# Fitting antibody loops to an acidic face of IpgE

A binder for this site on the bacterial chaperone IpgE must handle mixed chemistry. Exposed strands present aromatic and aliphatic side chains, with aspartates and glutamates among them and in the neighboring loops. The problem is to cover the nonpolar surface without leaving charges and backbone groups stripped of water and short of partners.

The target sequence is: MEDLADVICRALGIPLIDIDDQAIMLDDDVLIYIEKEGDSINLLCPFCALPENINDLIYALSLNYSEKICLATDDEGGNLIARLDLTGINEFEDVYVNTEYYISRVRWLKDEFARRMKGY

The starting antibody Fv is: VH: EVQLVESGGGLVQPGRSLRLSCTASGFTFKIYRMDWVRQAPGKGLEWVAEILNLNGFIHTEYAESVKGRFTISRDDSKSIVYLQMNSLRTEDTALYYCTRAFTIIRRGRFTYAMDVWGKGTTVTVSS VL: DIQMTQSPSSVSASVGDRVTITCRASQSIRSVLNWYQQKPGKAPKLLIYKASTLQSGVPSRFSGSGSGTDFTLTISSLQPEDFASYFCQQSYSSVSTFGGGTKVEME

A model of the two together, with the target as the first chain:
């Protein structure tokens, strides 16, 4: 059975970088991590510093309501992280569609929060 | 071949400044955390500073003994990490290693292990 | 800061001996502990990360165990190339710290 990360990278033409956990390099400057824990498989991307402004935190929480992607912070509270659960997705087409969706949303999130956090 | 080469060490008087450089090659530099670790003659290892470019957000941290005096920085386009050492003291005398640390992610925690070390550059602070 | 207390500070051993080195953290670091080997005049080398995961190329005679505050590095059958200093390191906190080191030397 072909590894999930290899399938994703081959399908999207994105280079794979092995950093103990498998990772995907986006646009030569953004790293998306593939976290495997037992049967659990998640995509993770730290896309901005954790906002200090409460309105930006509320905005991030509001996106959780309407998005398949979970916006969370790490346990040290240093960054906003976009997480997508791929657990149990076995078909190539579903892997491809979910990964393409994730990459599109990470690009948008990075730009969106960069714009909101001008002046930091 | 993955390689880290430190430079910029030397003999300096207390109170003066020195800048160390570490040139990296053979790997995708910009995605790794880089650290400085020092070892005084006949002593153990002391972590000095770290710098990580986490998807455009620079994270730095310093040992308490150097905070306010040392500044770590990096130039990802040149694959170089720097350590600017100001207000040097005799206790800063050590062999300074540059290290590459790879990322370990488990349940929302980013942790690190130093898998590549340079040979070090010697800093001697004395009158 | 999280203090790492390493013991013993030195041990005399012979080829073939089982060597055990311990490291204790001043507070829980879960399993976020690394082990390094340093031979005289050389840079340190990563042996183990995440308390028990061997780095690529490290012989299976090395093993690590522990979680929370108490950690152990074991060399099951000491070889001539294993005479060196060994250091533990926590990377649980953003302020990383090393243990004081253990010198394993020929009896």
């Amino acid at each position: 059975m072909e590894d999930l990360a290899d399938v994703i990278c081959r399908a999207l033409g994105i280079p794979l970088i092995d950093i103990d956990d498998q990772a995907i390099m986006l646009d030569d400057d953004v790293l998306i991590y593939i976290e495997k824990e037992g049967d659990s498989i998640n995509l993770l991307c730290p896309f901005c510093a954790l906002p200090e402004n409460i309105n930006d935190l509320i905005y991030a929480l509001s996106l959780n309501y309407s998005e398949k992607i979970c916006l969370a912070t790490d346990d040290e509270g240093g960054n906003l992280i976009a997480r997508l659960d791929l657990t149990g997705i076995n078909e190539f087409e579903d892997v491809y569609v979910n990964t393409e969706y994730y990459i599109s949303r990470v690009r948008w999130l990075k730009d969106e929060f960069a714009r909101r956090m001008k002046g930091y | 071949e993955v390689q880290l080469v430190e430079s910029g060490g030397g003999l300096v008087q207390p109170g003066r400044s020195l800048r160390l450089s570490c040139t990296a090659s053979g790997f995708t530099f910009k995605i790794y955390r880089m650290d400085w670790v020092r070892q005084a003659p006949g002593k153990g290892l002391e972590w000095v500073a770290e710098i990580l470019n986490l998807n455009g957000f620079i994270h730095t941290e310093y040992a308490e003994s150097v905070k306010g005096r040392f500044t770590i920085s990096r130039d990802d386009s040149k694959s170089i990490v720097y350590l600017q050492m100001n207000s040097l003291r005799t206790e800063d005398t050590a062999l300074y290693y540059c290290t590459r640390a790879f990322t370990i992610i488990r349940r929302g925690r980013f942790t690190y292990a130093m898998d590549v070390w340079g040979k070090g550059t010697t800093v001697t602070v004395s009158s | 800061d999280i203090q790492m207390t390493q013991s013993p500070s030195s041990v005399s051993a012979s080829v073939g001996d089982r060597v055990t080195i311990t490291c204790r953290a001043s507070q829980s670091i879960r399993s976020v502990l690394n082990w390094y080997q340093q031979k005289p005049g050389k840079a340190p080398k990563l042996l183990i990360y995440k308390a028990s995961t061997l780095q690529s190329g490290v012989p299976s005679r090395f093993s690590g165990s522990g979680s929370g505050t108490d950690f152990t590095l074991t060399i099951s059958s000491l070889q001539p190339e294993d005479f060196a200093s060994y250091f533990c390191q926590q990377s649980y906190s953003s302020v990383s710290t090393f243990g004081g080191g253990t010198k394993v030397e020929m009896e």

Binder residues are marked HC for heavy chain or LC for light chain, and numbered sequentially along each chain. Unmarked residues belong to IpgE. Each design is made from the best one so far, called the template. All structures and outcomes here reflect how a predictive model sees the interface, and none comes from an experiment.

## CDR-H2 and the surface around Pro46

The first design has isoleucine in place of HC Asn55 and methionine in place of HC Ile105, and is expected to be a weaker binder. In the template, the asparagine hydrogen-bonds to the backbone of Leu31 and Pro46, while HC Ile105 rests against Tyr33 and Glu35. The new complex cannot be modelled reliably. Losing the amide's hydrogen bonds is a plausible cost, though the methionine may contribute.

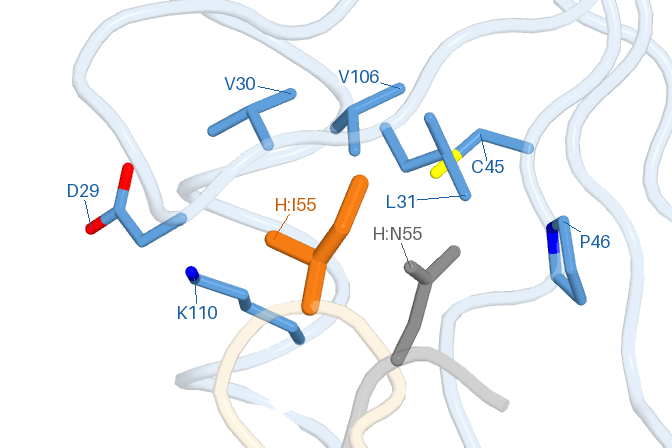
Isoleucine in place of HC Asn55 near Leu31 and Pro46, with the old side chain gray, the new one orange and target residues blue. The close-ups each come from a single predicted structure, whose polar contacts are dashed; some don't hold up in repeat predictions, and the text doesn't count them.

Phenylalanine in place of HC Leu52, with proline in place of HC Leu54, is expected to enhance affinity. The phenylalanine grazes Tyr33, where leucine had no consistent contact, and the proline keeps the packing against Pro46. Elsewhere, HC Phe57 gains contact with Pro46, HC Asn55 with Lys110 and HC Lys30 with Met25, while HC Ile31 leaves Ile19. Proline restricts the backbone, so it may help position the loop. This design becomes the template.

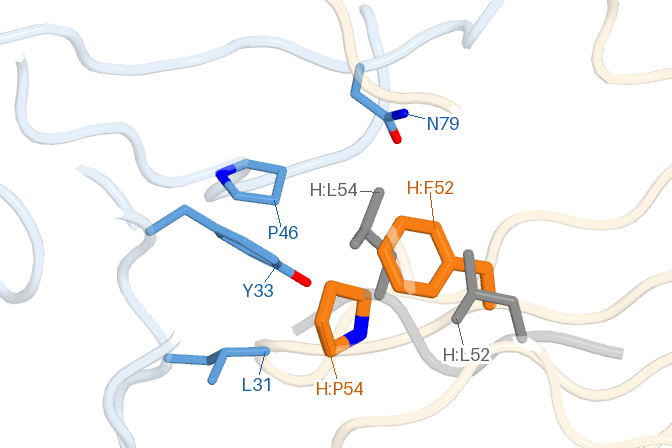
Proline in place of HC Leu54 and phenylalanine in place of HC Leu52, near Tyr33 and Pro46.

With tyrosine in place of both HC Phe57 and HC Phe110, the antibody is much less likely to bind, by the model. In the template, HC Phe57 lies along Pro46 through Ala49 and reaches Asn79, and HC Phe110 meets Tyr33, Pro46 and Ile81. No dependable placement emerges for the tyrosines. At least one site may lack the room or the polar partner that a hydroxyl needs.

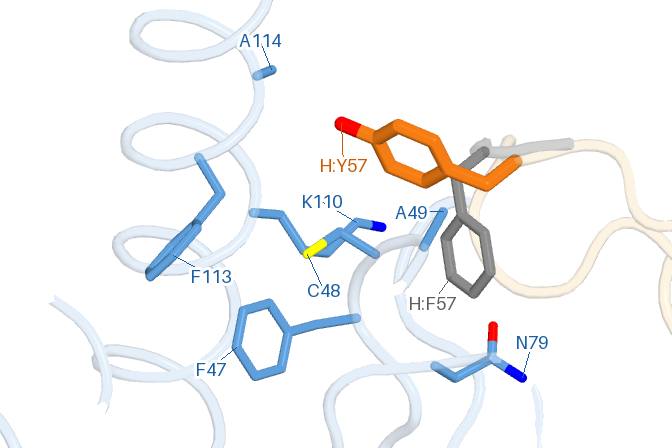
Tyrosine in place of HC Phe57, beside Phe47, Cys48 and Ala49.

Leucine in place of HC Phe52 and isoleucine in place of LC Ser94 are together expected to reduce affinity sharply. The outgoing residues only brush Tyr33 and Glu76, respectively, and the new binding geometry is uncertain. Such light contacts do not explain so large a loss.

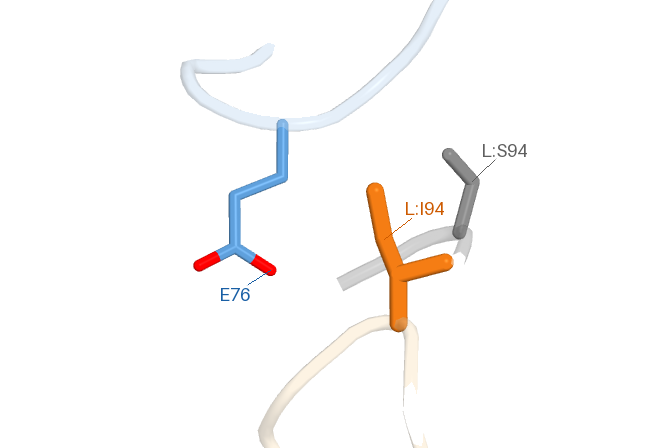
Isoleucine in place of LC Ser94, near Glu76.

A much weaker binder is also expected from tyrosine in place of HC Asn55 and arginine in place of LC Ser93. The serine only skims Glu76, whereas the asparagine bonds to the backbone of Leu31 and Pro46. The model cannot place this design with confidence, so nothing shows the arginine pairing with Glu76. Exchanging a compact amide for a bulky ring is a likely liability.

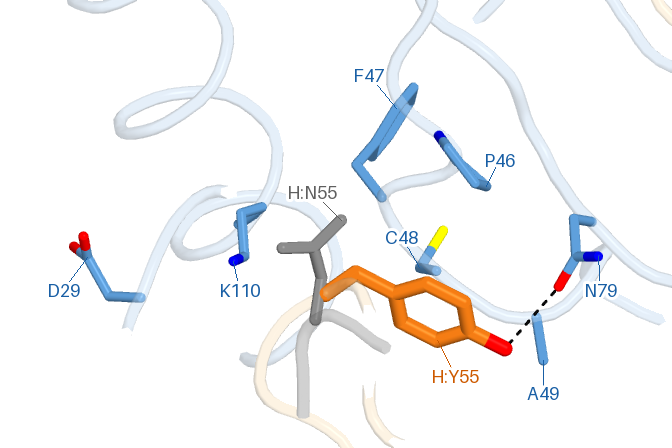
Tyrosine in place of HC Asn55, near Pro46, Phe47 and Lys110.

## The strand carrying Tyr33 and Glu35

Leucine in place of HC Ile105, with asparagine in place of HC Arg107, is expected to enhance affinity greatly. The leucine keeps Tyr33 and Leu44 but exchanges contact with charged Glu35 for nonpolar Ile81. Moving the branch farther from the backbone seems to suit this hydrophobic patch.

The asparagine retains the backbone hydrogen bond to Glu35 and gives up a salt bridge to Glu37. Meanwhile, HC Arg106 gains a salt bridge to Asp21 and a hydrogen bond to the Lys36 backbone, and HC Phe110 reaches Asp74. Either replacement could drive the gain, and both enter the template.

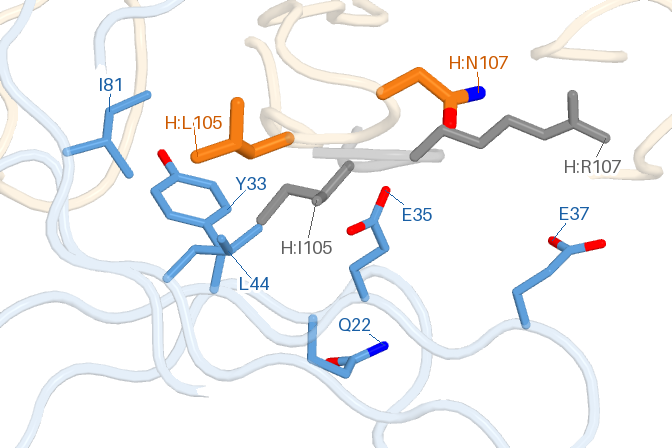
Leucine in place of HC Ile105 and asparagine in place of HC Arg107, with Tyr33, Glu35, Glu37, Leu44 and Ile81.

Putting tyrosine in place of both HC Phe52 and HC Asn55 makes binding far less likely, by the model. HC Tyr52 adds a hydrogen bond to Tyr33, but HC Tyr55 merely packs against Leu31 and Pro46, losing the bonds to their backbone and to Lys110. HC Pro54 also leaves Pro46 and HC Phe57 leaves Phe47, although HC Phe110 picks up Ile81. The additions apparently cannot repay the disruption of CDR-H2.

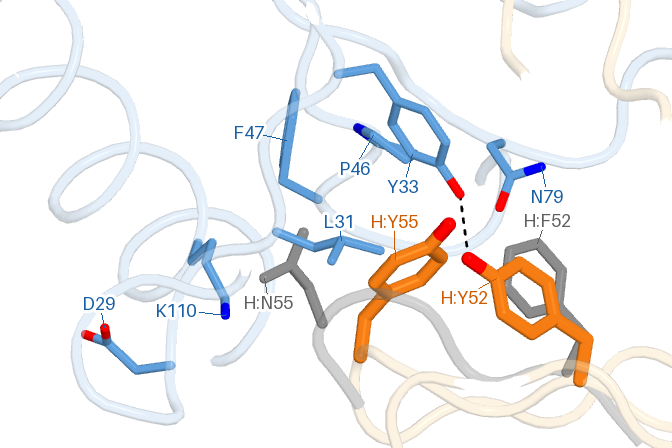
Tyrosines in place of HC Phe52 and HC Asn55, near Leu31, Tyr33, Pro46 and Lys110.

The design with isoleucine in place of HC Leu105 and lysine in place of HC Arg109 is expected to be a much weaker binder. Isoleucine returns to Glu35 and loses Leu44 and Ile81. Lysine keeps a salt bridge to Asp75, where arginine both packs and pairs with Asp75 and Glu76. Other contacts shift too: LC Tyr49 bonds to Asp20 as HC Arg106 releases it, and HC Thr103 loses its hydrogen bond to Tyr33. Poorer nonpolar packing and reduced charge pairing may both matter.

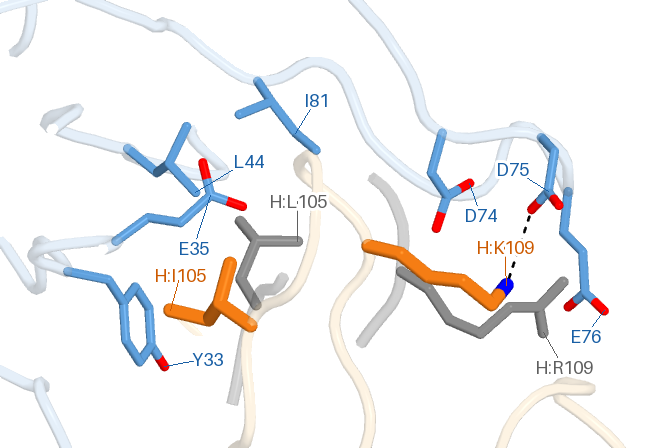
Isoleucine in place of HC Leu105 and lysine in place of HC Arg109, with Tyr33, Leu44, Asp75, Glu76 and Ile81.

## The acidic patches at Asp75 and Asp21

Serine in place of LC Arg30 and threonine in place of LC Ser93 are expected to leave affinity about the same. The light chain's salt bridge to Asp75 disappears, and HC Arg109 loses its hold on Glu76. The threonine, like the serine before it, scarcely meets Glu76. These particular charge pairs appear dispensable, perhaps because water competes for them. The template is unchanged.

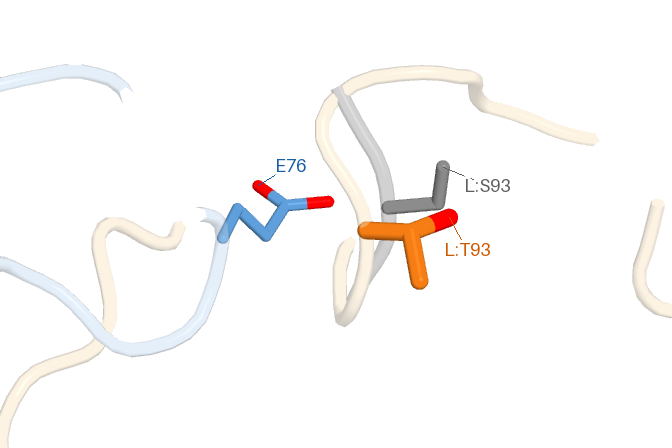
Threonine in place of LC Ser93, near Glu76.

By the model, binding becomes much less likely with tyrosine in place of HC Ile104 and asparagine in place of HC Arg106. In the template, the isoleucine rests on Asp21, and the arginine pairs with Asp20, Asp21 and Glu37 while bonding to the Lys36 backbone. The new arrangement is unresolved, but a short, neutral amide would be unlikely to sustain that network.

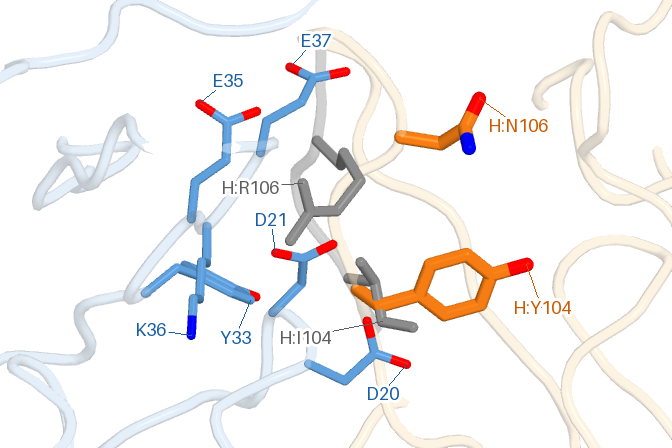
Asparagine in place of HC Arg106 and tyrosine in place of HC Ile104, near Asp20, Asp21 and Glu37.

Tryptophan in place of HC Arg106, together with tyrosine in place of LC Lys50, is expected to reduce affinity severely. Both outgoing residues form salt bridges to Asp21, so the design strips positive charge from one acidic cluster. It yields no trustworthy structure. Aromatic bulk seems a poor substitute for charge here, though neither replacement is tested alone.

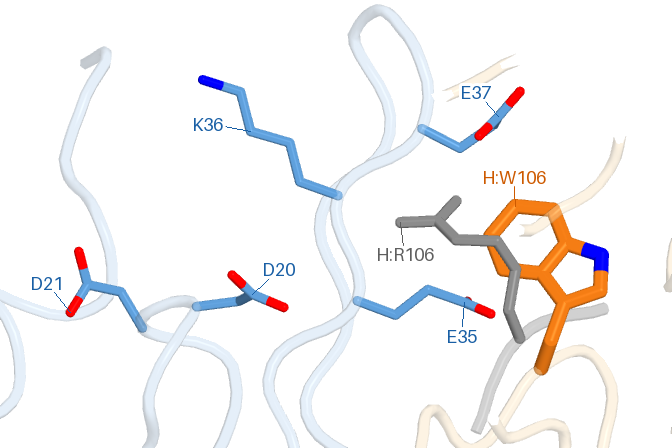
Tryptophan in place of HC Arg106, near Asp20, Asp21, Lys36 and Glu37.

## The Phe47 strand and the Asp74 loop

Leucine in place of HC Phe57 and glutamate in place of HC Arg109 give what is expected to be a far weaker binder. The leucine touches only Cys48, where the ring covers Phe47, Cys48 and Ala49. The glutamate forfeits the salt bridges to Asp75 and Glu76 and sets a negative charge beside Asp75. Repulsion and reduced coverage are both credible causes.

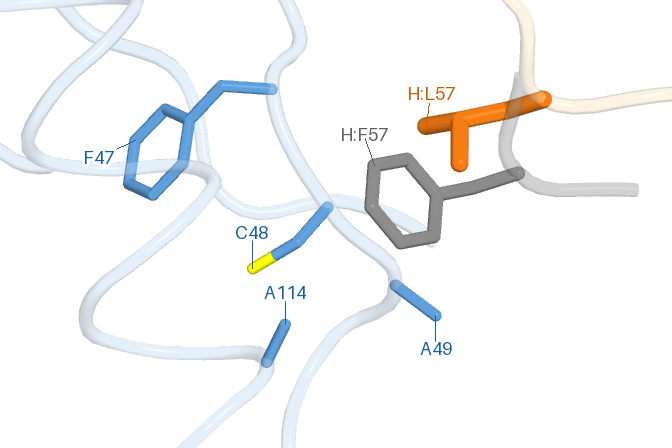
Leucine in place of HC Phe57, beside Phe47, Cys48 and Ala49.

A design carrying threonine in place of HC Phe57 and serine in place of HC Phe110 is much less likely to bind, by the model. It removes the ring lying along Phe47 through Ala49 and the ring touching Tyr33, Pro46, Asp74 and Asn79. Its own contacts cannot be assigned, but small polar side chains would probably leave both surfaces poorly covered.

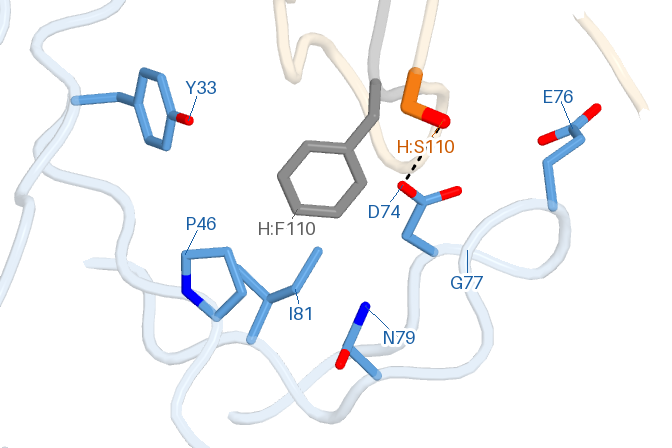
Serine in place of HC Phe110, near Tyr33, Pro46, Asp74 and Asn79.

With valine in place of HC Thr103 and arginine in place of HC Gly108, the antibody is expected to be a stronger binder. Valine keeps the packing against Tyr33 without threonine's hydrogen bond. Arginine preserves glycine's backbone-to-backbone bond with Asp75, adds a hydrogen bond to the Thr73 backbone, and lies against Asp74 and Asp75. The added contact with this acidic loop plausibly helps, although valine's share is unknown. Both replacements join the template.

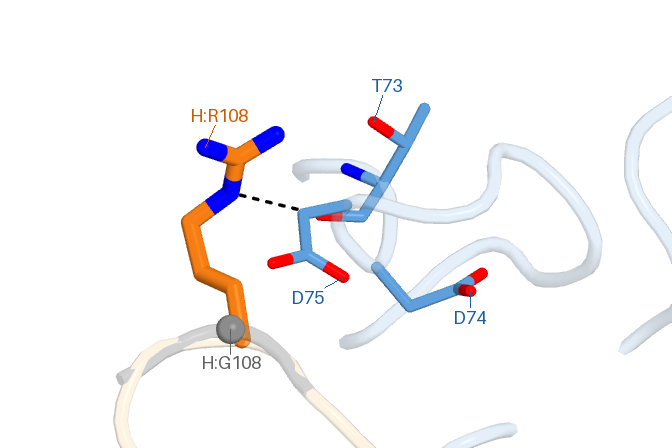
Arginine in place of HC Gly108, beside Thr73, Asp74 and Asp75.

Methionine in place of HC Phe57 and lysine in place of HC Arg108 leave the antibody about as likely to bind, by the model. Methionine still covers Pro46 through Ala49, missing only Asn79, which suggests that nonpolar reach matters more here than aromaticity. Lysine keeps the packing and backbone bond with Asp75 but loses Thr73 and Asp74. Neither is carried forward.

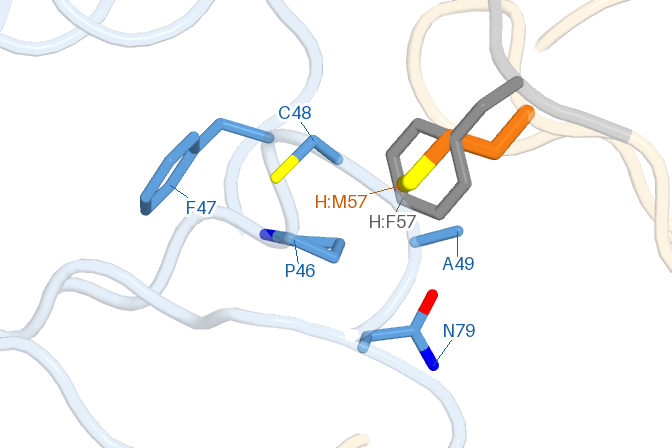
Methionine in place of HC Phe57, with Pro46, Phe47, Cys48, Ala49 and Asn79.

Leucine in place of HC Pro54, with phenylalanine in place of HC Arg108, is expected to reduce affinity. The leucine touches Tyr33 as well as Pro46, yet HC Asn55 stops packing against Lys110 and HC Phe57 against Pro46. Those contacts first appeared alongside the proline, which fits a role in shaping the loop. The phenylalanine keeps Asp74 and the backbone bond to Asp75, but its lack of positive charge and of a bond to Thr73 may also count.

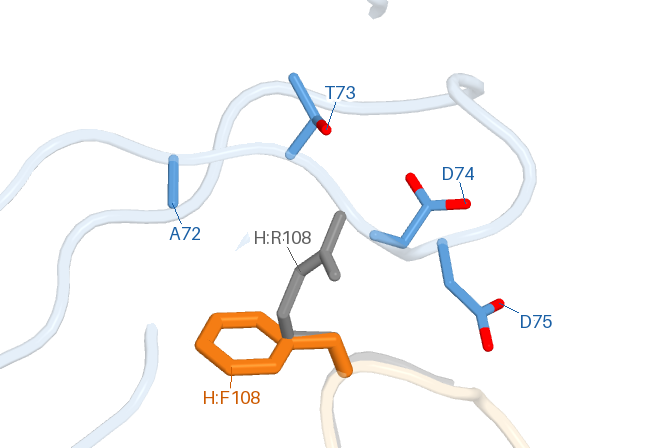
Phenylalanine in place of HC Arg108, beside Thr73, Asp74 and Asp75.

## The edge at Asp28 and Leu31

A weaker binder is expected with glutamate in place of HC Lys30 and phenylalanine in place of HC Asn55. The lysine rests on Met25 and holds Asp28 through a salt bridge and a hydrogen bond to its backbone, whereas glutamate confronts Asp28 with a like charge. The phenylalanine finds Pro46, Cys48 and Asn79 but cannot make asparagine's hydrogen bonds, and HC Pro54 slips off Pro46. The new packing apparently falls short of the polar contacts lost, and the template stands.

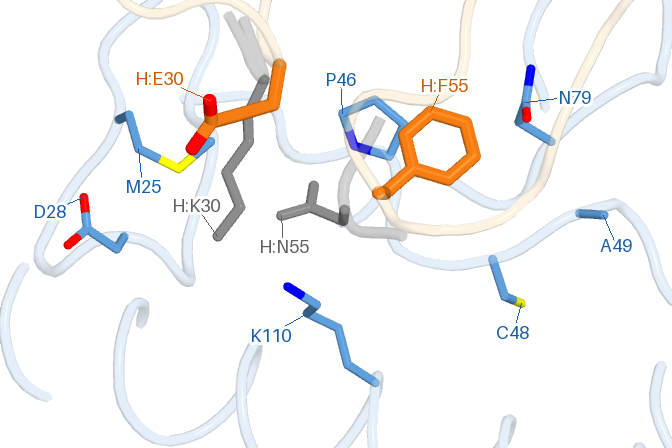
Phenylalanine in place of HC Asn55 and glutamate in place of HC Lys30, near Met25, Asp28, Pro46 and Cys48.

## The whole interface

The best design is the one that introduces HC Val103 and HC Arg108, while inheriting HC Phe52, HC Pro54, HC Leu105 and HC Asn107. Its light chain is unchanged, and it is expected to be a much stronger binder than the starting antibody.

Its sequence is: VH: EVQLVESGGGLVQPGRSLRLSCTASGFTFKIYRMDWVRQAPGKGLEWVAEIFNPNGFIHTEYAESVKGRFTISRDDSKSIVYLQMNSLRTEDTALYYCTRAFVILRNRRFTYAMDVWGKGTTVTVSS VL: DIQMTQSPSSVSASVGDRVTITCRASQSIRSVLNWYQQKPGKAPKLLIYKASTLQSGVPSRFSGSGSGTDFTLTISSLQPEDFASYFCQQSYSSVSTFGGGTKVEME

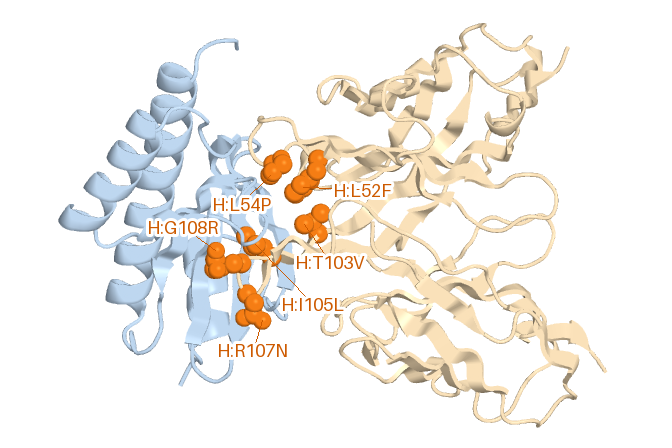
The final complex, with IpgE pale blue, the antibody pale orange and side chains that differ from the start as orange spheres.

The predictions favor a closely fitted nonpolar center bordered by positive charge, although paired replacements make each position's role an inference. The center is best served by leucine at HC 105 against Tyr33, Leu44 and Ile81, phenylalanine at HC 110, and phenylalanine or methionine at HC 57 along Pro46 through Ala49. Beside them, the model prefers asparagine at HC 55 to bond to the target backbone, with proline at HC 54 and phenylalanine at HC 52.

Around that center, it favors arginine at HC 106 for Asp20, Asp21 and Glu37, arginine at HC 109 and arginine or lysine at HC 108 for the Asp75 loop, and lysine at HC 30 for Asp28. The charge on LC Arg30 appears optional. The predictions argue against acidic residues facing Asp28 or Asp75, neutral residues at HC 106, hydrophobic or aromatic ones at HC 55, and smaller or hydroxyl-bearing side chains that compromise the nonpolar coverage at HC 57 and HC 110.